Scientist: The target is the bacterial protein Slr1999, with this sequence: MKVKVILKILERDGWYVARIRGSHRQLKHPHKAGLVTVLGKPSDELAPGTLASILKQSSQAIRYYFMKYLVIIETTTTGFSAYSPDLPGCVATGKTKQEVEQNMSEAIAFHLEGMRLEGLTIPEPTSFSAYVTVAA

The starting minibinder is: SEEEELRYLMRLMERLENGDDPKEIAKEALKFIKENVDEEYVEDFQEPVEDIMKEGNPETKKDFLKLILVILMKDVIARSQ

In silico complex, binder last:
Amino acid sequence: MKVKVILKILERDGWYVARIRGSHRQLKHPHKAGLVTVLGKPSDELAPGTLASILKQSSQAIRYYFMKYLVIIETTTTGFSAYSPDLPGCVATGKTKQEVEQNMSEAIAFHLEGMRLEGLTIPEPTSFSAYVTVAA
Amino acid sequence: SEEEELRYLMRLMERLENGDDPKEIAKEALKFIKENVDEEYVEDFQEPVEDIMKEGNPETKKDFLKLILVILMKDVIARSQ
Repeated sequence: MKVKVILKILERDGWYVARIRGSHRQLKHPHKAGLVTVLGKPSDELAPGTLASILKQSSQAIRYYFMKYLVIIETTTTGFSAYSPDLPGCVATGKTKQEVEQNMSEAIAFHLEGMRLEGLTIPEPTSFSAYVTVAA
Repeated sequence: SEEEELRYLMRLMERLENGDDPKEIAKEALKFIKENVDEEYVEDFQEPVEDIMKEGNPETKKDFLKLILVILMKDVIARSQ
């Protein structure tokens, strides 16, 4: 794997080159702590074990994109509203069920990004739903 | 649709985390890339996925494929907005 290939992958993950010293590129992420160091010219092949080292340095934020949060969707006079019990203040609206689901997905992503920027702990998704049948 | 694409990628991630063979996950990821990623960017994903299959370290393969799947999911989410 060439150095330019891993640099492009890291860039797509949000890493940027903060400093260049000779053939050393030091990368930072706006939302991830630490540094990733990539050695060599873009046309060079990665040395053995270098990919594993880069992945270890960059791996901390992968978890944040796969969390499943419960979303409660309620009908309103003009459409739908949504919130998550695990994410206070994270809300969305939409005219259709599909629209509010998409808007809530975006709102959650934005909310978690803001929490990372402030150095806050990301809440774990602990809520779940249940339906109980009763005679009324 | 972007929702179907996201669900497919999330399923691949679950299989990878549950210990499915990274080689099989990579094959399915390549199929997704060829079918769903903009032609301009296909090689940017295809080449690294093909190269990682030559990697002898199974943990490195797994970690790299997880990173690729994350990036693909981000791209799908960005397109749906």

Colleague: All structures and binding effects here are computed; none of these binders has been made or tested.

Scientist: What do E14Y, D44E and E47Q do to the binder?

Colleague: Predicted affinity stays about the same, so the starting design remains the running best. On binder helix 3, Glu44 keeps aspartate's salt bridge to target Lys8 and adds one to Arg12, in a shifted pose. Gln47 loses a marginal contact with target Val5, and position 14 makes no steady contact either way.

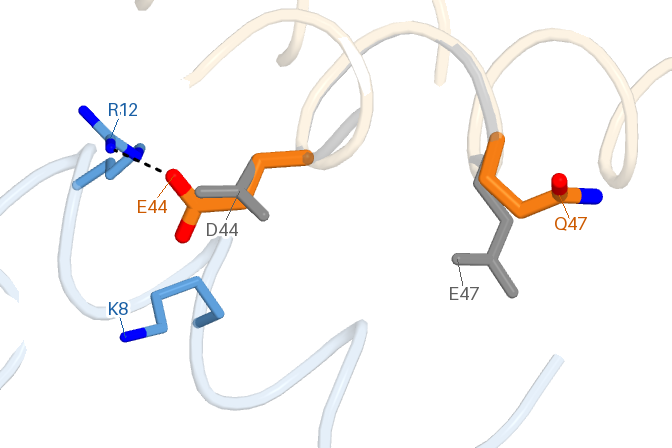
D44E and E47Q near target Lys8 and Arg12, with old side chains gray, new ones orange and target residues blue. These views use one predicted model apiece and draw its polar contacts as dashes; the text counts only contacts that most of the models share.

Scientist: How about T60A, L67Q and Q81N?

Colleague: This candidate is expected to be a much weaker binder, and its placement is uncertain. On helix 4 of the running best, Thr60 rests against target Leu51 and Ala52, and Leu67 against Ile9 and Asp13. Shrinking one and making the other polar probably weakens hydrophobic packing. The binder's terminal Gln81 has no steady contact to lose.

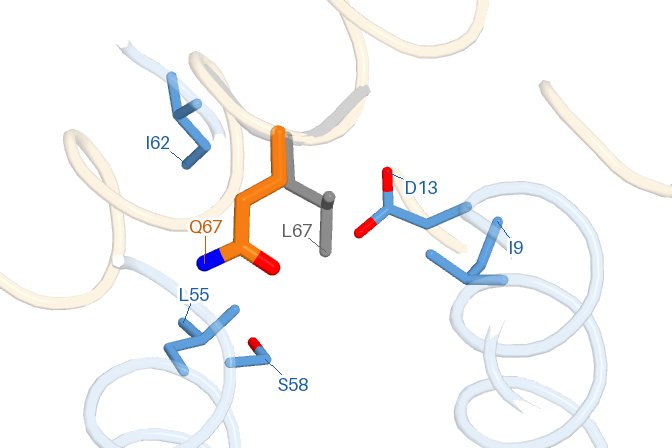
L67Q amid target Ile9, Asp13, Leu55 and Ile62.

Scientist: And M13Q, Y41F and L67K?

Colleague: Predicted affinity decreases sharply, with no reliable pose. The original Met13, on binder helix 1, meets target Phe66, while Tyr41 lies against target Arg12. Glutamine is less suited to an aromatic partner, and Lys67 would bring a charge beside target Ile9. Either could be costly.

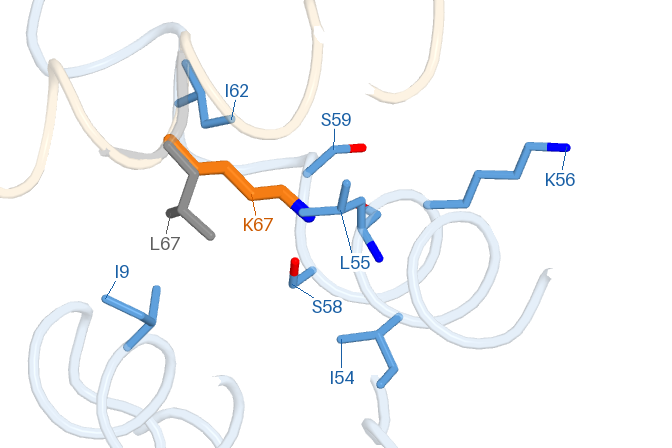
L67K with target Ile9, Leu55 and Ile62.

Scientist: What happens with L67I and Q81M?

Colleague: The pair is predicted to be harmful, and the binding mode becomes unclear. Since binder Gln81 has no lasting target contact, suspicion falls on position 67. Isoleucine is as hydrophobic as leucine but branches nearer the backbone, so it may fit less well against target Ile9.

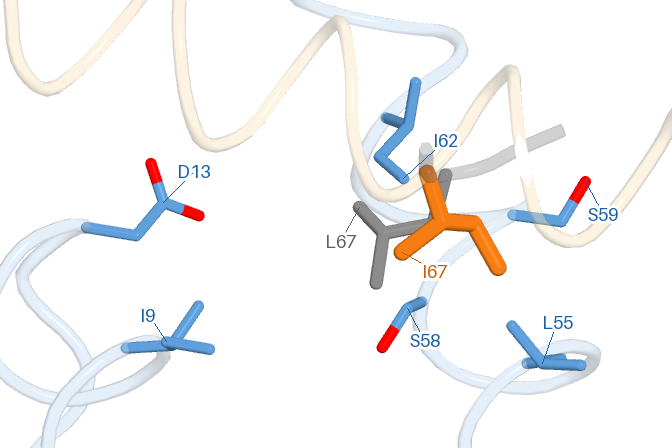
L67I near target Ile9, Asp13 and Leu55.

Scientist: What about D44S with D75N?

Colleague: These are expected to reduce affinity, leaving no dependable pose. In the running best, Asp44 forms a salt bridge with target Lys8, and Asp75 with target Arg12. Neutral replacements cannot pair with those positive charges, which plausibly explains the loss.

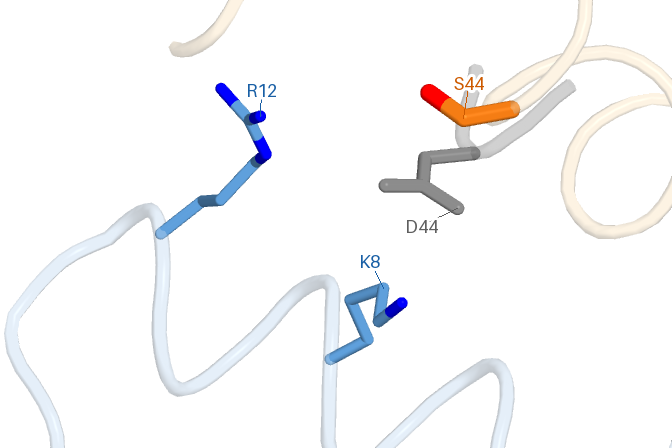
D44S beside target Lys8 and Arg12.

Scientist: How do D44N, F64H and Q81R fare?

Colleague: They make a poorer predicted binder that cannot be placed confidently. Phe64, on binder helix 4, normally sits among target Met1, Leu51 and Leu55, a greasy patch less suited to polar histidine. Asn44 also gives up the charge that pairs with target Lys8, so the cause could lie at either site.

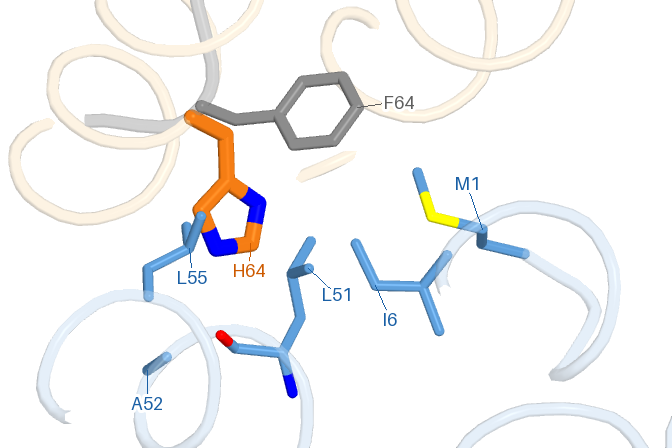
F64H among target Met1, Leu51 and Leu55.

Scientist: Suppose the edits are F64Y and L67F?

Colleague: Predicted affinity decreases, and no convincing pose emerges. Tyrosine would add a hydroxyl near target Met1, Leu51 and Leu55, while phenylalanine would put a rigid ring where leucine meets target Ile9. I infer that polarity or shape disrupts the fit.

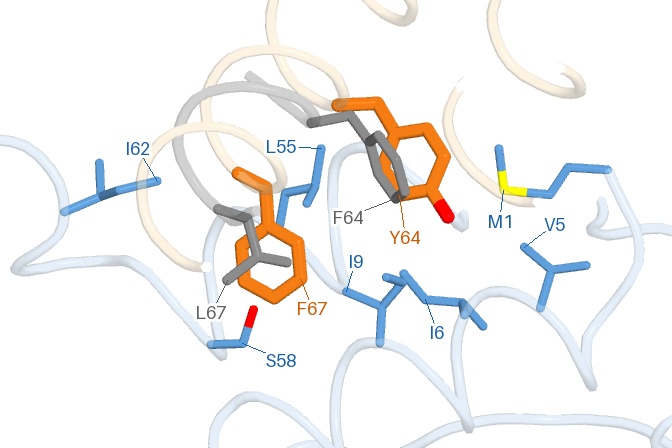
F64Y and L67F with target Met1, Ile9, Leu55 and Ile62.

Scientist: What comes of V70I and I71Y, on helix 4?

Colleague: They are predicted to be harmless, but no advance on the running best. As the pose shifts, Ile70 keeps target Ile62 and trades Tyr65 and Phe66 for Ser58 and Ser59. Tyr71 retains target Ile9 and Asp13 and adds a hydrogen bond to Ser58. Gains and losses may cancel.

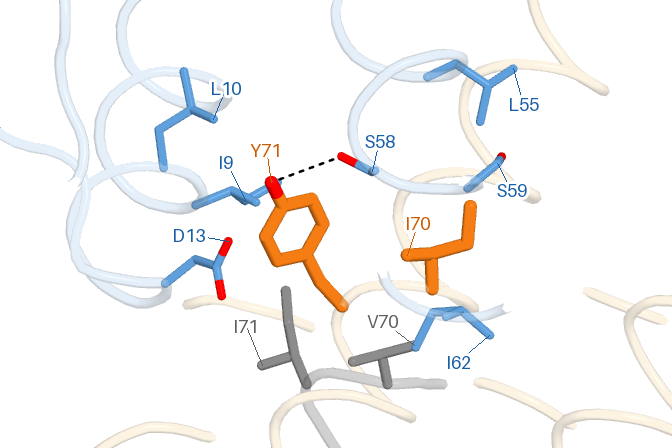
V70I and I71Y near target Ile9, Asp13, Ser58 and Ile62.

Scientist: And F64Y alongside D75E?

Colleague: That is expected to be a weaker binder, with an uncertain pose. Glu75 keeps the charge that pairs with target Arg12, though its reach differs. F64Y appears in another weaker candidate too, suggesting that the target's Met1 and Leu55 patch disfavors a hydroxyl.

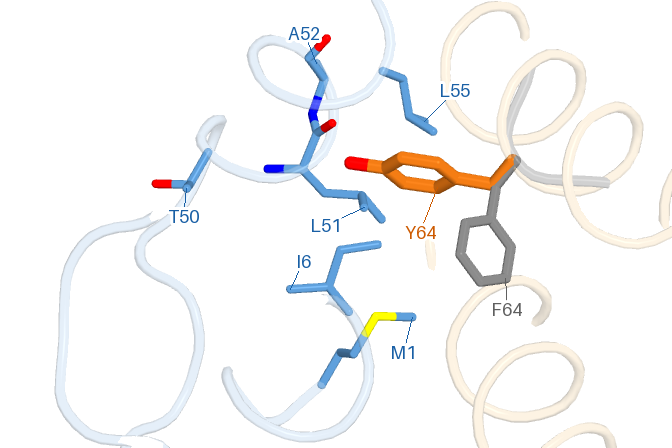
F64Y beside target Met1, Leu51 and Leu55.

Scientist: What do I52D and L67K give?

Colleague: A far poorer predicted binder, without a trustworthy pose. Ile52, on binder helix 3, only grazes target Leu51, and Leu67 rests on target Ile9 and Asp13. Both edits bring charge toward hydrophobic surface. Lysine might conceivably pair with Asp13, but nothing suggests it compensates.

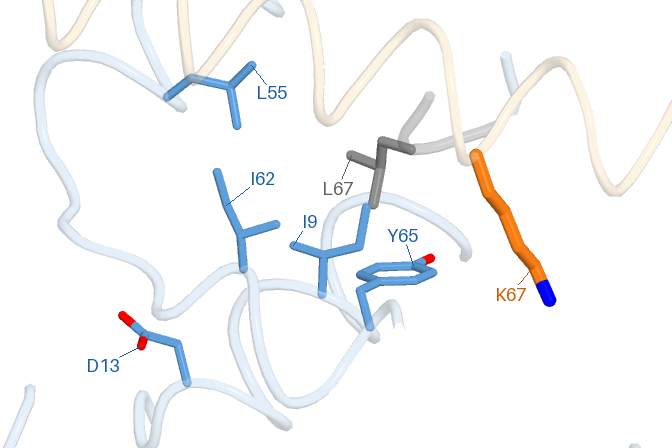
L67K near target Ile9, Asp13 and Ile62.

Scientist: How about D51E and I71V?

Colleague: Predicted affinity increases, and this becomes the running best. On binder helix 3, the longer Glu51 lies against target Met1, which aspartate only brushes. Val71 keeps target Asp13 and exchanges Ile9 for Arg12, while binder Phe64 gains target Ile6. The helices may seat better, though neither edit can be credited alone.

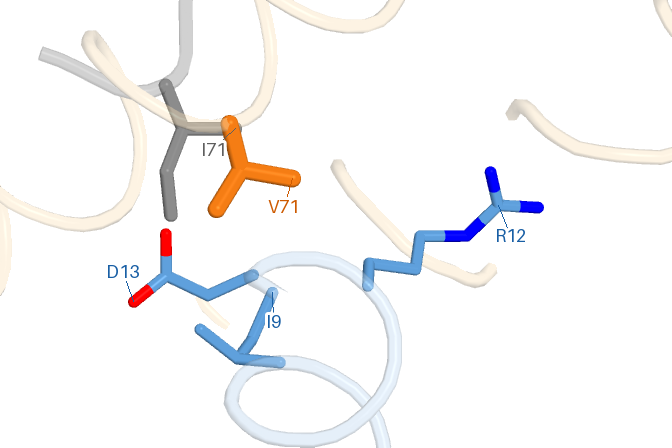
I71V with target Ile9, Arg12 and Asp13.

Scientist: With those carried forward, what do P48L and V71R do?

Colleague: They are expected to reduce affinity greatly, and the pose is unresolved. Pro48 fits against target Val5 and Ile9, and leucine could alter both that fit and binder helix 3. Arg71 would put a positive charge where valine touches target Arg12, risking repulsion.

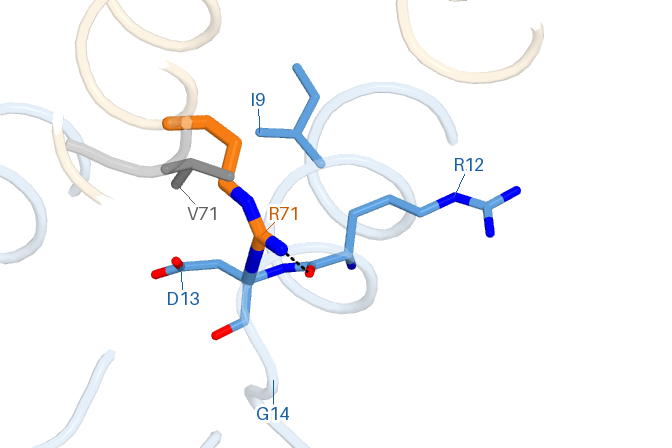
V71R beside target Ile9, Arg12 and Asp13.

Scientist: What about E14S, E51K and K74R?

Colleague: The set is predicted to be harmful, with no secure placement. Serine cannot keep binder Glu14's salt bridge to target Lys68, and Lys51 reverses the charge beside target Met1. Arg74 stays positive but may not reproduce lysine's salt bridge and backbone hydrogen bond with target Asp13.

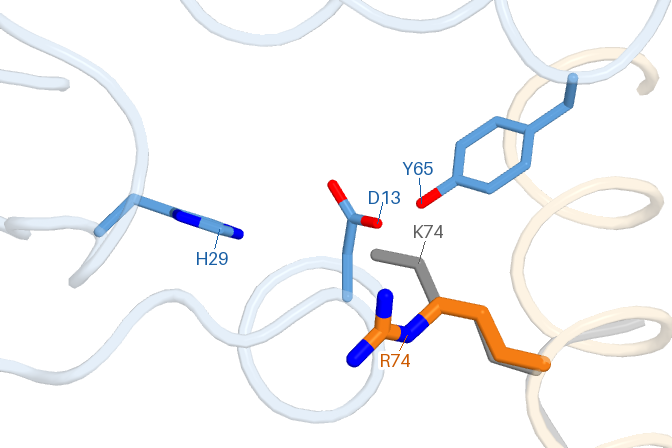
K74R near target Asp13, His29 and Tyr65.

Scientist: And Y41I, V70S and M73I?

Colleague: This is expected to be a stronger binder and takes over as the running best. Ser70 gives up valine's contacts with target Tyr65 and Phe66, keeps Ile62, and hydrogen-bonds to Asp13 and Lys32. Ile73 still meets target Phe66, while Ile41 largely withdraws from Arg12. The new hydrogen bonds may outweigh the losses, including binder Lys74's salt bridge to target Asp13.

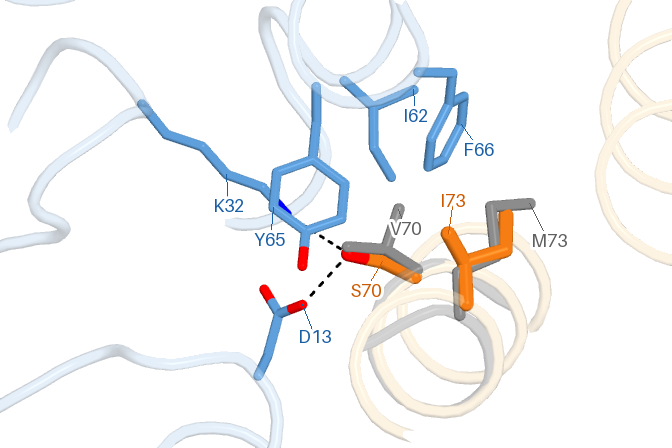
V70S and M73I with target Asp13, Lys32, Ile62 and Phe66.

Scientist: Building on that, what do K27E and K66I bring?

Colleague: Predicted affinity increases greatly, making this the running best. On binder helix 4, Lys66 touches only target Ser59, whereas Ile66 also reaches Ile62 and Arg63. Binder Glu17 gains a salt bridge to target Arg63, and Glu14 one to Lys68, though Ser70 loses its bond to target Lys32. Replacing a positive charge near Arg63 with hydrophobic packing is the likely explanation. Glu27, on helix 2, makes no steady contact, but its contribution isn't separated.

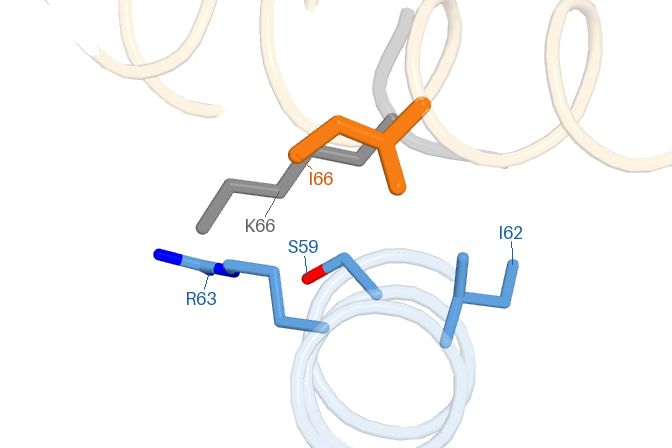
K66I against target Ser59, Ile62 and Arg63.

Scientist: What follows from M10I, D63E and I66L?

Colleague: Predicted affinity is essentially unchanged, and the running best stands. Binder Ile10 loses methionine's contact with target Phe66. Glu63 still touches target Leu55 and Ser59 but drops aspartate's hydrogen bond to Ser59 and salt bridge to Arg63. Leu66 retains only target Arg63. The contacts don't explain why these losses cost so little.

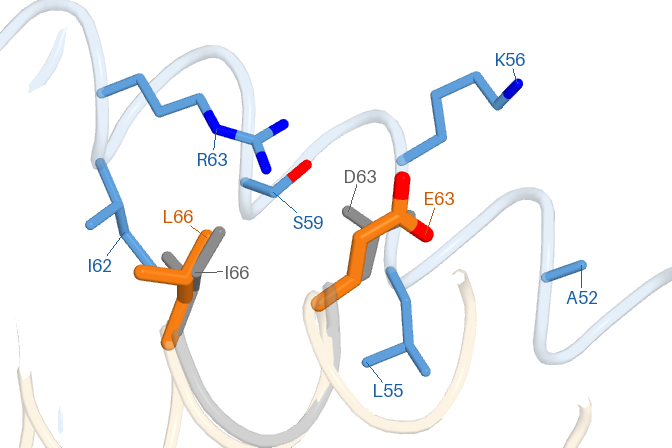
D63E and I66L near target Leu55, Ser59, Ile62 and Arg63.

Scientist: And I66L with I68F and S70W?

Colleague: That candidate is a much poorer predicted binder. Trp70 reaches target Tyr65 and Arg116 but sacrifices serine's hydrogen bond to Asp13. Phe68 loses isoleucine's contact with target Ile9, and binder Leu67 loses target Leu10. Since I66L is tolerated in the previous candidate, the two bulky rings are the likelier cause.

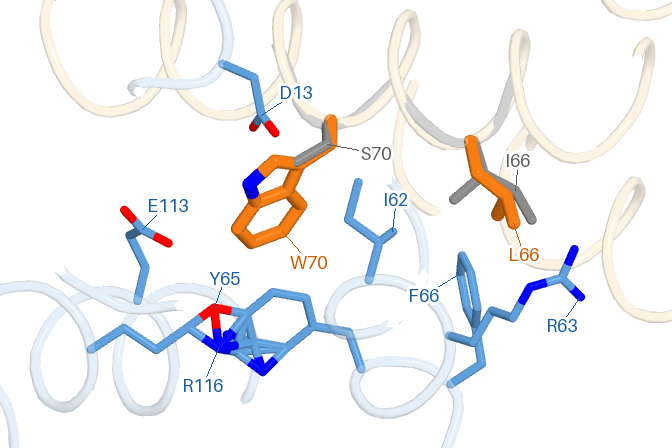
S70W and I66L with target Asp13, Ile62, Arg63, Tyr65 and Arg116.

Scientist: How do D44N, D63E and F64M turn out?

Colleague: They are expected to reduce affinity sharply. Asn44 loses the salt bridges to target Lys8 and Arg12, and Glu63 loses its predecessor's bonds to Ser59 and Arg63. Met64 keeps phenylalanine's partners and adds target Ile6, but the pose shifts and binder helix 1 loses contacts with target Phe66 and Lys68. Neutralizing position 44 is a plausible cause, consistent with the earlier candidates.

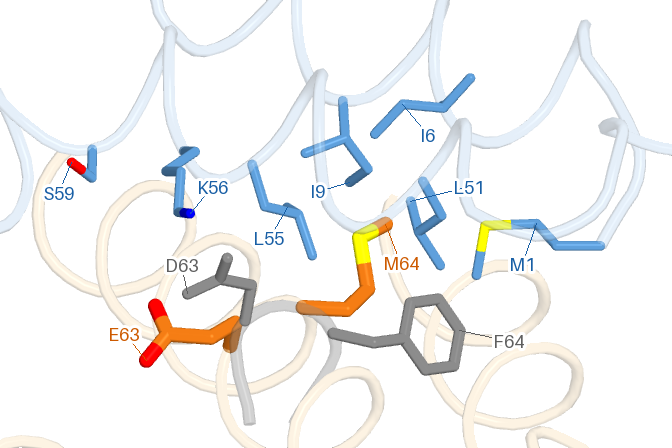
F64M and D63E near target Met1, Ile6, Leu55 and Ser59.

Scientist: What about E40D and L67F?

Colleague: Predicted affinity decreases steeply. On binder helix 3, the shorter Asp40 loses glutamate's salt bridge to target Arg12. Phe67 keeps target Ile9, Leu10 and Asp13 but exchanges Ile62 for Leu55. The pose shifts, and binder Met10 and Met13 leave target Phe66, perhaps because the ring changes how helix 4 sits.

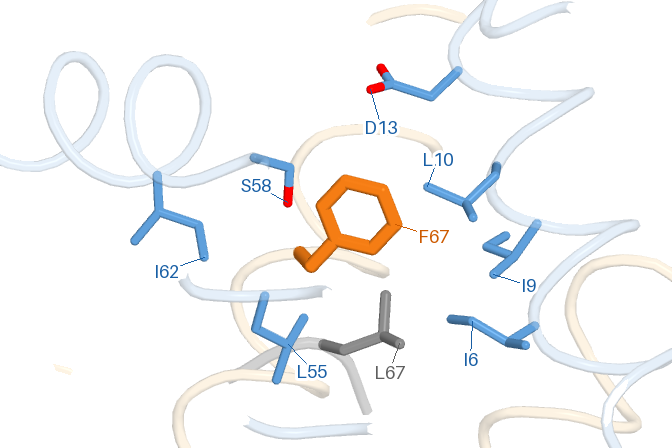
L67F among target Ile9, Leu10, Asp13, Leu55 and Ile62.

Scientist: Which design is best overall?

Colleague: The one carrying D51E, I71V, Y41I, V70S, M73I, K27E and K66I. It is expected to be a much stronger binder than the start, with a confidently modelled interface. Its sequence is: SEEEELRYLMRLMERLENGDDPKEIAEEALKFIKENVDEEIVEDFQEPVEEIMKEGNPETKKDFLILILSVLIKDVIARSQ

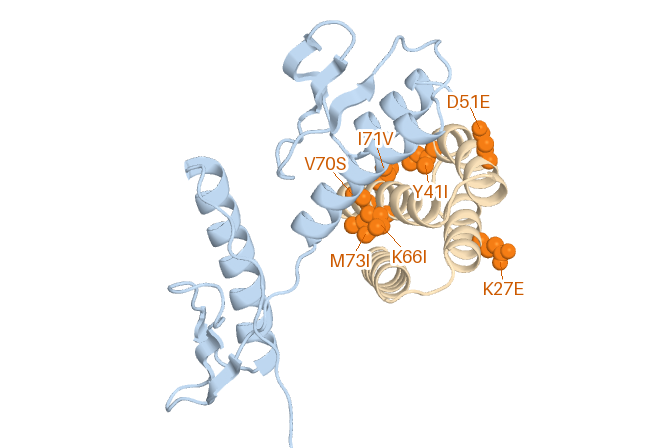
The final complex, with the target pale blue, the binder pale orange and side chains that differ from the start as orange spheres.

Scientist: So what does this target want from a binder?

Colleague: The predictions favor a hydrophobic center on binder helix 4. Leu67 fits against target Ile9, Leu10 and Ile62, and Phe64 against Met1, Ile9 and Leu55. Every candidate replacing either is predicted to be weaker, although each also carries other edits. Position 66 suits isoleucine or leucine near target Arg63, and position 70 suits a small hydrogen-bonding serine beside target Asp13. Binder Pro48, Ile68 and Val71 extend the packing, while Met13 and Ile73 cover target Phe66.

Around that center, the predictions favor acidic binder residues: Glu40 and Asp44 facing target Arg12 and Lys8, Glu17 and Asp63 facing Arg63, Glu14 facing Lys68, and Glu51 beside Met1. They argue against neutralizing binder position 44, placing positive charge at 66, 67 or 71, adding polarity at 64, or introducing bulky rings at 67, 68 or 70.